The binder covers a surface of the Enterococcus DUF960 domain-containing protein where a helix lies beside an exposed β-strand. Leucines and isoleucines make part of this surface nonpolar, and several arginines lie around them. The binder is an 83-residue minibinder built largely of strands.

Target sequence: MFDNSQKRYVTRGVNTQISHQIQLACWRLIDRENQLDNELDYLQIFEFEVLTPRHLAIIHRQEEPERINRIIIELIECTILDTEKLWVIDDGSTQTMLLPEEY

Starting binder sequence: QRLFAFTFGAVRVELLSQTDEEARFRVTVVENGRRRERIVDLTPEDSEPLSDNYELAVLAIKLLDDDGNPEGPGLFVIVERQN

The two are predicted to dock like this:
Amino acid sequence: MFDNSQKRYVTRGVNTQISHQIQLACWRLIDRENQLDNELDYLQIFEFEVLTPRHLAIIHRQEEPERINRIIIELIECTILDTEKLWVIDDGSTQTMLLPEEY
Amino acid sequence: QRLFAFTFGAVRVELLSQTDEEARFRVTVVENGRRRERIVDLTPEDSEPLSDNYELAVLAIKLLDDDGNPEGPGLFVIVERQN
């Protein structure tokens, strides 16, 4: 699941509402679980909570096996985050980062 | 240069310097009124346990925009595992 050699896509909705820093963080969090040999579900769920103007909490979770991590990052200047949720799905051939309403 | 620093609970993490391949941090823990410091060097393949449920990790040493130009320092994160 989430082999780094597969093609990765981001929807227009994600690109419009979520800055590249946050997108990259989410991709790298998935890659980190693979590097640690942790089993990945086909659906990776990210939820966002702004803690301060410079700090964001990302809740990274999956259902099977159940896993929940809370990650705190420092935001660069001029960061856009107009949504609270983000999904990444591996459908067996491609990986897509999308808003839940785009599914 | 603008330096990365986090404080959460009894732990403070400060970026001291970085190269193209690794980042150096000062980790400070206050425990029972005592302050302890250590220096940690991490690459993107490494992490540093800060406590039972927290670790410091490097997700990227360099941030690049879509054109390949530097956009900022690296992505340094505190990971709290919930189970």

Structures and outcomes alike are computed, so every statement about binding is a prediction from a modeled interface. Each mutant is made from, and compared with, the current lead, which at first is the starting binder. All replacements are in the binder.

## Mutant 1

The replacement p.Val79Gly removes a side chain that rests against target Ile71, on the binder strand that pairs with the target's. It is expected to reduce affinity sharply, and the complex can no longer be modeled with confidence. Glycine probably costs both nonpolar contact and the strand stiffness that a β-branched residue provides.

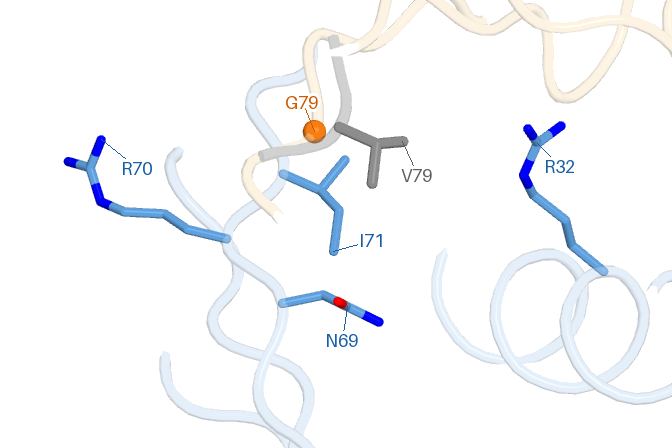
The site of p.Val79Gly near target Arg70 and Ile71, with the old side chain gray, the new residue orange and target residues blue. Here and below, any dashes link polar atoms that lie close in one sampled model; some don't hold up in repeat predictions, and the text doesn't count them.

## Mutant 2

In p.Glu55Gln + p.Val79Ser, the glutamate being replaced forms a salt bridge with target Arg32, and the valine contacts target Ile71. The mutant ranks lower and has no reliable placement on the target. Losing the charge pair or putting a small polar group beside isoleucine could each be responsible.

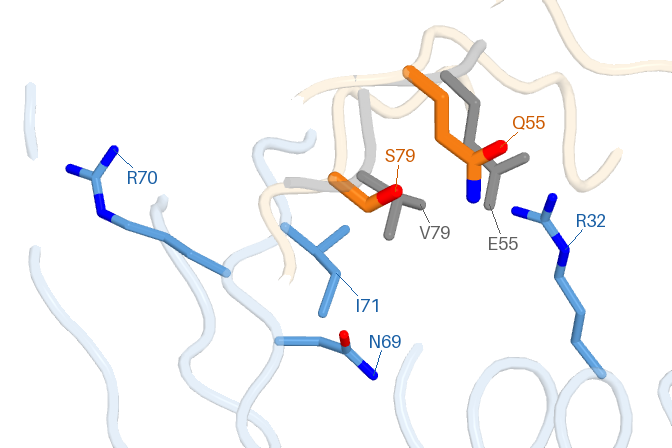
The replacements p.Glu55Gln + p.Val79Ser, with target Arg32, Arg70 and Ile71.

## Mutant 3

Two loop residues change in p.Arg2Lys + p.Phe4Ser. Binder Arg2 pairs with target Glu74 but lies near the like charge of target Arg54, while binder Phe4 leans on that same glutamate. The combination is predicted to be neutral and is not kept. The lysine finds no lasting partner and binder Phe6 leaves target Ile72, but the serine hydrogen-bonds to target Glu74, perhaps in compensation.

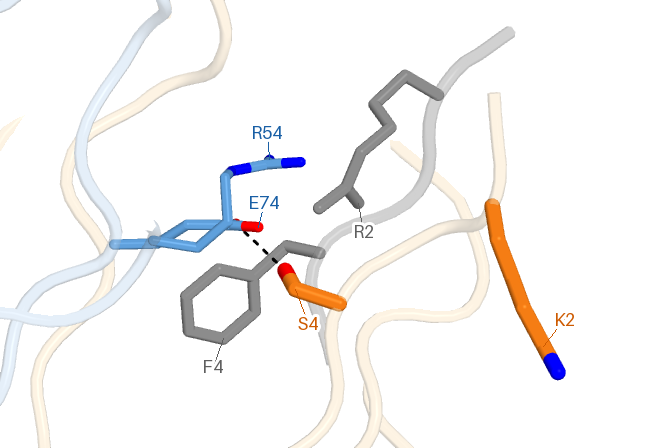
The replacements p.Arg2Lys + p.Phe4Ser beside target Arg54 and Glu74.

## Mutant 4

On its own, p.Arg2Ile removes the charge that sits between target Glu74 and Arg54. The ranking is essentially unchanged, so the starting binder remains the current lead. Isoleucine makes no persistent contact with the target; the lost attraction and the relieved repulsion may roughly cancel.

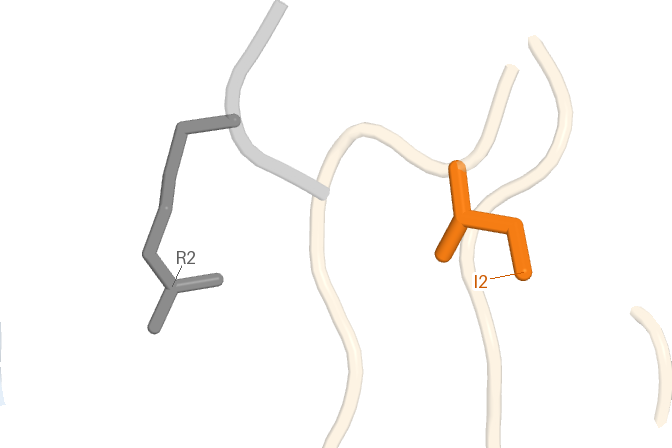
The replacement p.Arg2Ile, with the old binder laid onto the new pose and no target residue near enough to draw.

## Mutant 5

The pair p.Ala57Leu + p.Gln82Arg alters an alanine that grazes target Arg32 and a glutamine that lies against target Ile68 and Asn69, with a backbone hydrogen bond to the former. No appreciable change in affinity is expected, and neither replacement is retained. The leucine settles against target Arg32 while the new arginine disengages, so a gain may offset a loss.

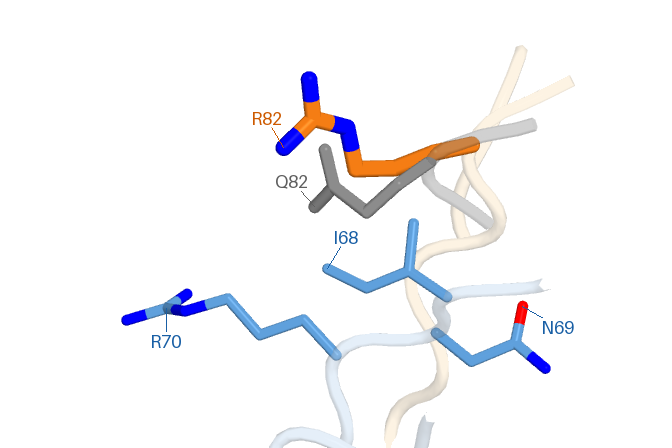
The replacement p.Gln82Arg, with target Ile68, Asn69 and Arg70.

## Mutant 6

In p.Thr7Ser + p.Glu45Phe, the threonine has no regular target partner and the glutamate only brushes target Gln35. This mutant is expected to enhance affinity and becomes the current lead.

Binder Phe45 spreads over target Arg28, Asp31, Arg32 and Gln35, although binder Arg2 moves away from target Arg54 and Glu74. The methylene stems of long polar side chains can make a good bed for an aromatic ring. Since the serine stays out of contact, the ring is the likelier source of the gain, though it is not tested alone.

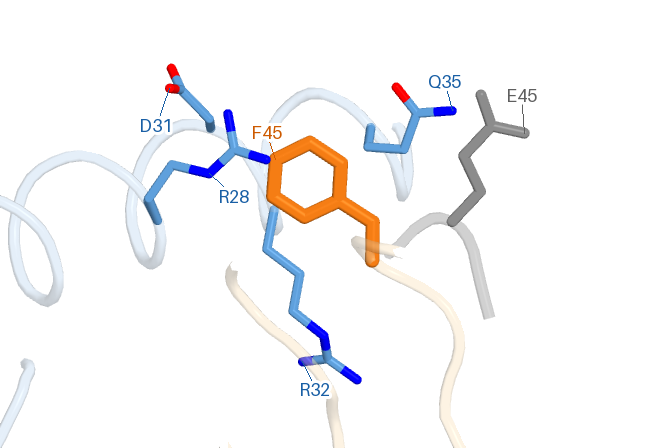
The replacement p.Glu45Phe, with target Arg28, Asp31, Arg32 and Gln35.

## Mutant 7

The replacements p.Phe6Met + p.Thr43Gly affect a ring that contacts target Ile72 and a loop threonine with no settled target contact. Together they are predicted to be beneficial, and both pass into the current lead. Binder Met6 reaches target His55 as well as Ile72, and binder Arg2 returns to its earlier partners. A flexible methionine may fit this patch more closely, but the glycine, though it makes no stable contact, could help by relaxing its loop.

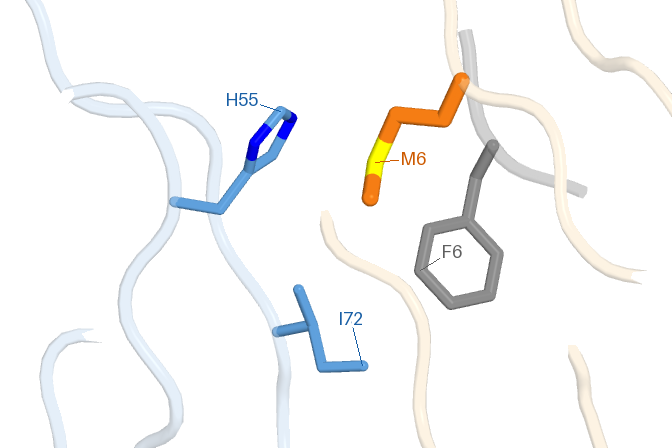
The replacement p.Phe6Met beside target His55 and Ile72.

## Mutant 8

Both replacements in p.Leu75Phe + p.Ile78Val fall on the binder's pairing strand. The leucine sits against target Leu24 and Ala25, and the isoleucine's backbone hydrogen-bonds to target Ile72. The mutant ranks far lower. Valine preserves the backbone bond, whereas phenylalanine trades target Leu24 for Gln21. Suspicion falls on the ring, which may fit poorly against the helix.

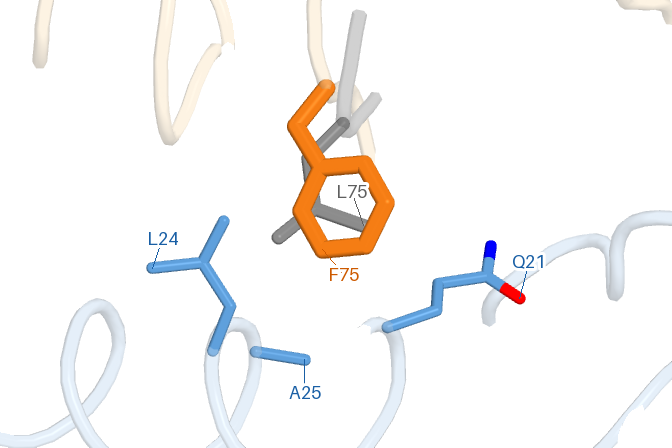
The replacement p.Leu75Phe, with target Gln21, Leu24 and Ala25.

## Mutant 9

With p.Ala5Arg + p.Met6Phe, an alanine at the fringe of target Glu74 changes along with the methionine lying on target His55 and Ile72. The predicted effect is neutral, leaving the current lead in place. Neither new side chain holds a target contact, while binder Leu59 gains one with target Ala25. That methionine can go at no evident cost cautions against crediting it with all of mutant 7's gain.

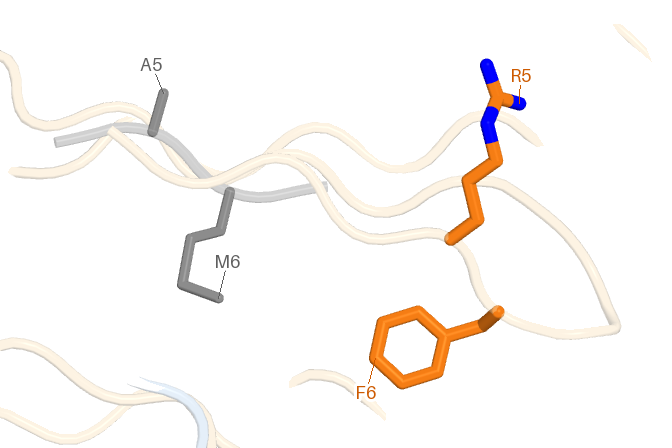
The replacements p.Ala5Arg + p.Met6Phe, with the old binder laid onto the new pose and no target residue within drawing range.

## Mutant 10

Here p.Leu75Phe alone replaces the leucine that meets target Leu24 and Ala25. It is predicted to be deleterious. The ring contacts target Gln21, Ala25 and Ile73 but again misses Leu24. Reaching new neighbors apparently does not make up for losing the fit of a branched aliphatic side chain.

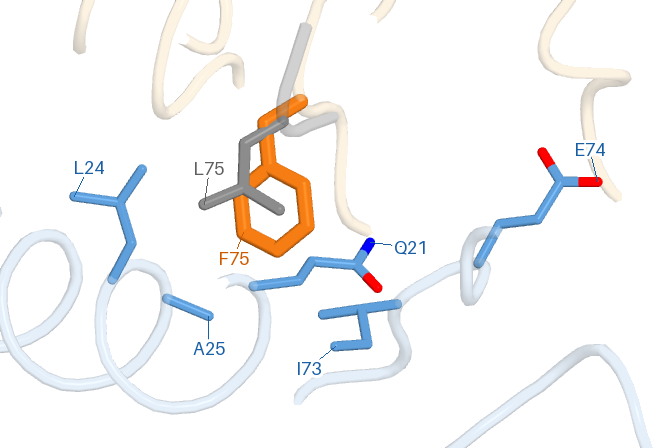
The replacement p.Leu75Phe among target Gln21, Leu24, Ala25 and Ile73.

## Mutant 11

The replacement p.Ala57Lys lengthens a residue that lightly touches target Arg32. A large reduction in affinity is expected, and no trustworthy binding arrangement emerges. Because leucine is tolerated here in mutant 5, a positive charge beside the target arginine is a likelier cause than size alone.

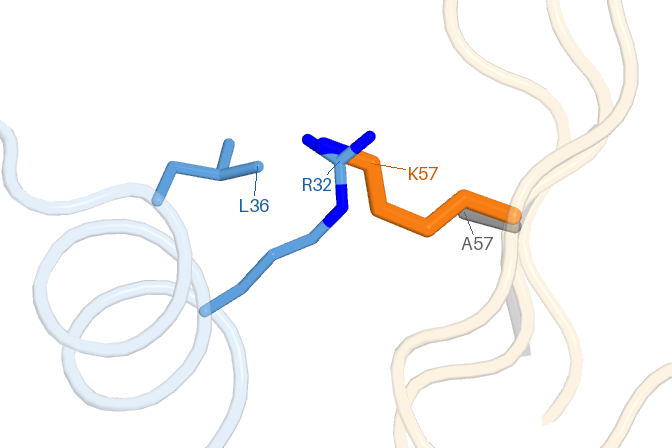
The replacement p.Ala57Lys laid onto the current lead's pose, with target Arg32 and Leu36.

## Mutant 12

In p.Ala57Arg + p.Leu64Val, the same alanine beside target Arg32 changes together with a leucine whose backbone hydrogen-bonds to target His20. The pair ranks lower than the current lead.

The new arginine lies against target Arg32, bringing like charges together. That target residue loses contact with binder Leu59, though it gains a hydrogen bond to the backbone of binder Phe45. Repulsion would agree with the lysine result, but the valine only skims target His20 and may share the cost.

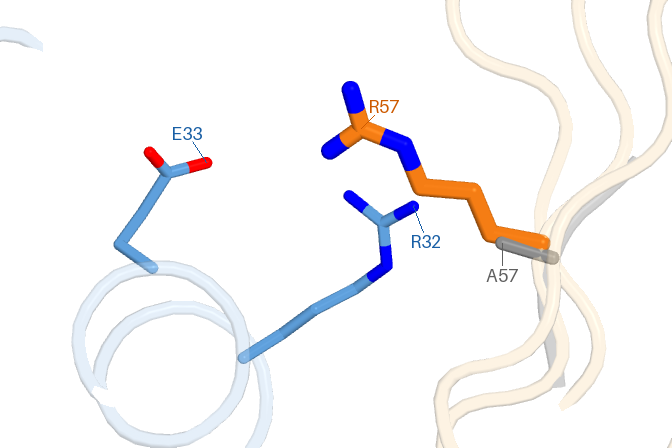
The replacement p.Ala57Arg, with target Arg32 and Glu33.

## Mutant 13

The combination p.Ala5Arg + p.Ile78Val changes the alanine near target Glu74 and the isoleucine whose backbone pairs with target Ile72. It is predicted to be neutral and is set aside. The arginine just reaches target His55 and Glu74, binder Met6 adds target Ile73, and the backbone bond survives. Strand pairing uses main-chain atoms, which probably explains why another β-branched residue serves as well.

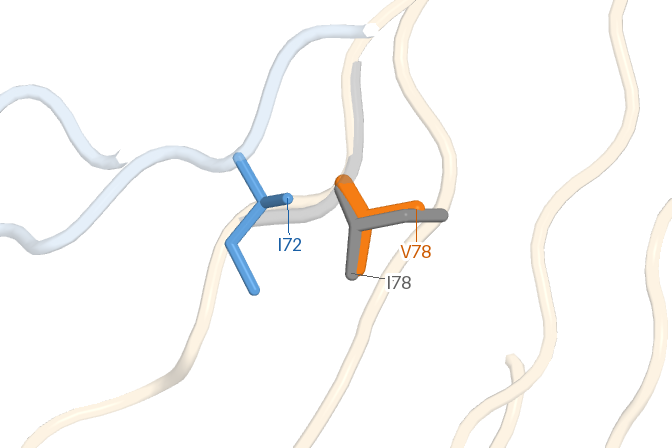
The replacement p.Ile78Val opposite target Ile72.

## Mutant 14

The replacement p.Ala60Leu enlarges a residue in marginal contact with target Arg28. It is predicted to be strongly deleterious, and the model finds no dependable position for the binder. There may be too little room for leucine, but no contacts are available to confirm this.

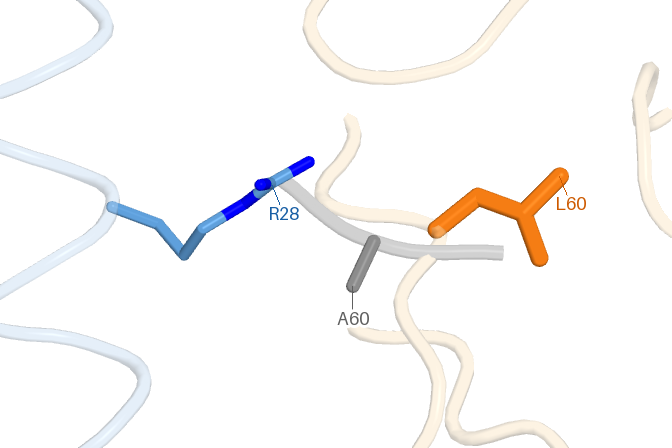
The replacement p.Ala60Leu laid onto the current lead's pose, with target Arg28.

## Mutant 15

In p.Leu59Glu + p.Glu80Asp, the leucine lies across target Arg28, Leu29 and Arg32, with a backbone hydrogen bond to Arg28. The glutamate holds target Arg70 through backbone pairing, side-chain packing and a salt bridge. The mutant ranks much lower, and its placement is uncertain. Despite the nearby arginines, a carboxylate may be a poor neighbor for target Leu29, and the shorter aspartate may fall short of its partner.

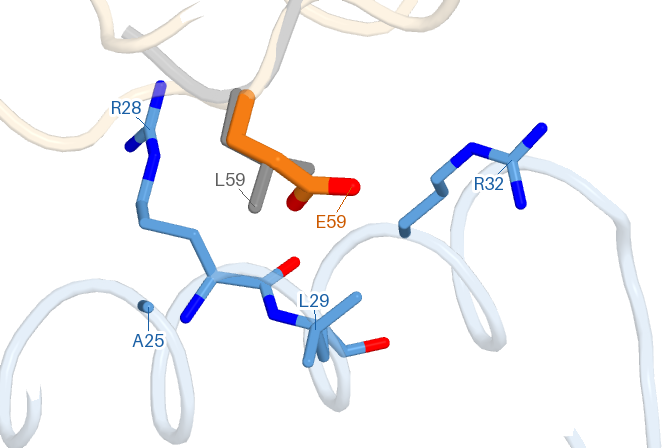
The replacement p.Leu59Glu laid onto the current lead's pose, with target Ala25, Arg28, Leu29 and Arg32.

## Mutant 16

The replacement p.Arg2His acts on the arginine that forms a salt bridge with target Glu74 while pressing against positively charged target Arg54. It is expected to enhance affinity, and the mutant takes over as the current lead.

Histidine hydrogen-bonds to both target residues and rests on Glu74, and binder Met6 extends to target Ile73. A largely uncharged imidazole can both donate and accept hydrogen bonds. It plausibly avoids the repulsion while staying engaged with the target, which neither isoleucine nor lysine does in the earlier mutants.

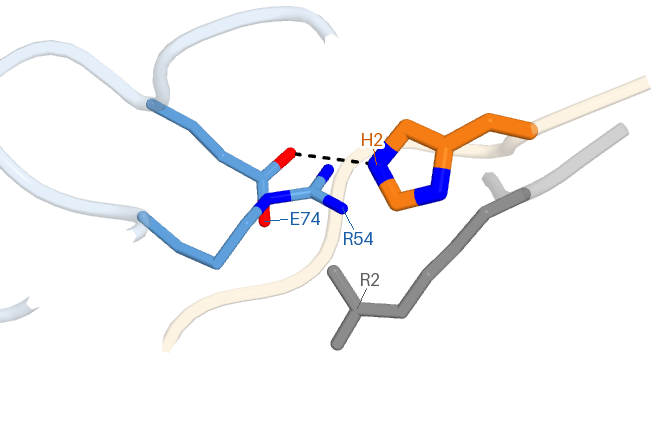
The replacement p.Arg2His, with target Arg54 and Glu74.

## Mutant 17

The pair p.Met6Phe + p.Gly72Leu replaces a methionine now spanning target His55, Ile72, Ile73 and Glu74, and a loop glycine with no consistent target contact. Reduced affinity is expected.

The ring only grazes target His55 and Glu74, and the new leucine scarcely reaches target Ile76. Binder Leu63 shifts from target Gln21 and Ile76 to Leu24, and binder Leu64 loses its bond to target His20. Since phenylalanine is tolerated in mutant 9, loop distortion on losing glycine may contribute.

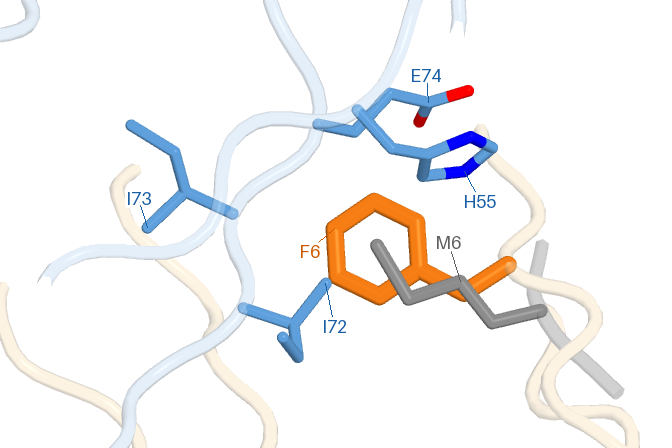
The replacement p.Met6Phe, with target His55, Ile72, Ile73 and Glu74.

## Mutant 18

In p.Met6Phe + p.Leu75Phe, rings replace that same methionine and the leucine on target Leu24 and Ala25. The prediction is strongly deleterious. Binder Phe6 keeps only target His55 and Ile72, and binder Phe75 exchanges target Ala25 for Gln21. Binder Leu63 and Glu71 release target Ile76, and the bond to target His20 disappears. Phenylalanine at position 75 is unfavorable even alone, and its bulk may displace the adjoining loop.

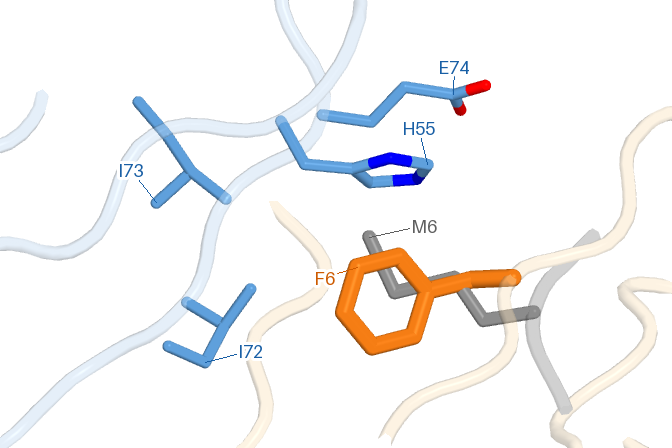
The replacement p.Met6Phe near target His55, Ile72, Ile73 and Glu74.

## Mutant 19

The replacements p.Glu55Trp + p.Leu59Tyr remove the salt bridge to target Arg32 and the leucine lying over target Arg28, Leu29 and Arg32. This mutant ranks far below the current lead, with no convincing model of the complex. Lost charge pairing and crowding by large rings are both plausible causes.

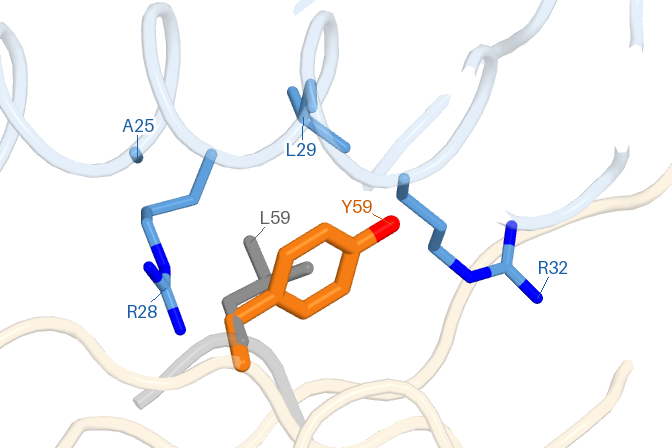
The replacement p.Leu59Tyr laid onto the current lead's pose, with target Ala25, Arg28, Leu29 and Arg32.

## What the predictions favor

The best design is mutant 16, which carries p.Arg2His + p.Phe6Met + p.Thr7Ser + p.Thr43Gly + p.Glu45Phe. It ranks far higher than the starting binder, and its interface is predicted with confidence.

Final binder sequence: QHLFAMSFGAVRVELLSQTDEEARFRVTVVENGRRRERIVDLGPFDSEPLSDNYELAVLAIKLLDDDGNPEGPGLFVIVERQN

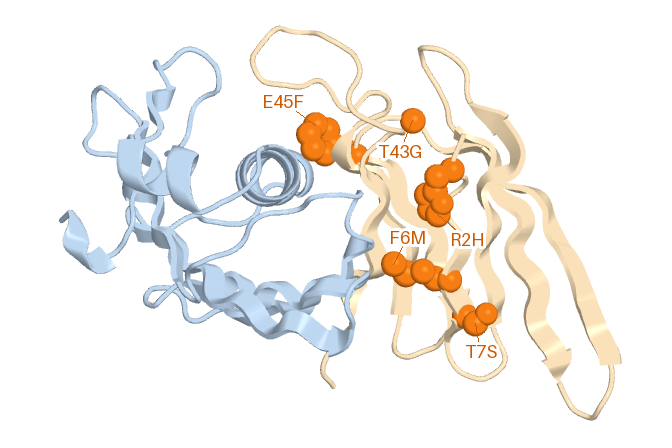
The final complex, with the target pale blue, the binder pale orange and side chains that differ from the start as orange spheres.

Along the target's strand, the predictions favor backbone pairing through binder positions 78 and 80. Position 78 accepts isoleucine or valine, Glu80 adds a salt bridge to target Arg70, and binder Val77, untested here, covers target Ile71 and Ile73. Binder position 79 fares better as valine than as glycine. Near the strand's end, histidine at binder position 2 suits the opposite charges of target Arg54 and Glu74, and methionine is a reasonable, less certain choice at position 6.

On the target's helix, the favored arrangement has an aromatic ring at binder position 45 over the polar side chains, and leucines at 59 and 75 on the nonpolar patches. Binder Glu55 pairs with target Arg32, although it and Leu59 are only ever replaced alongside other residues. The predictions argue against positive charge at binder position 57, added bulk at 60, phenylalanine at 75, and changes that pull the binder's loop away from target His20 and Ile76.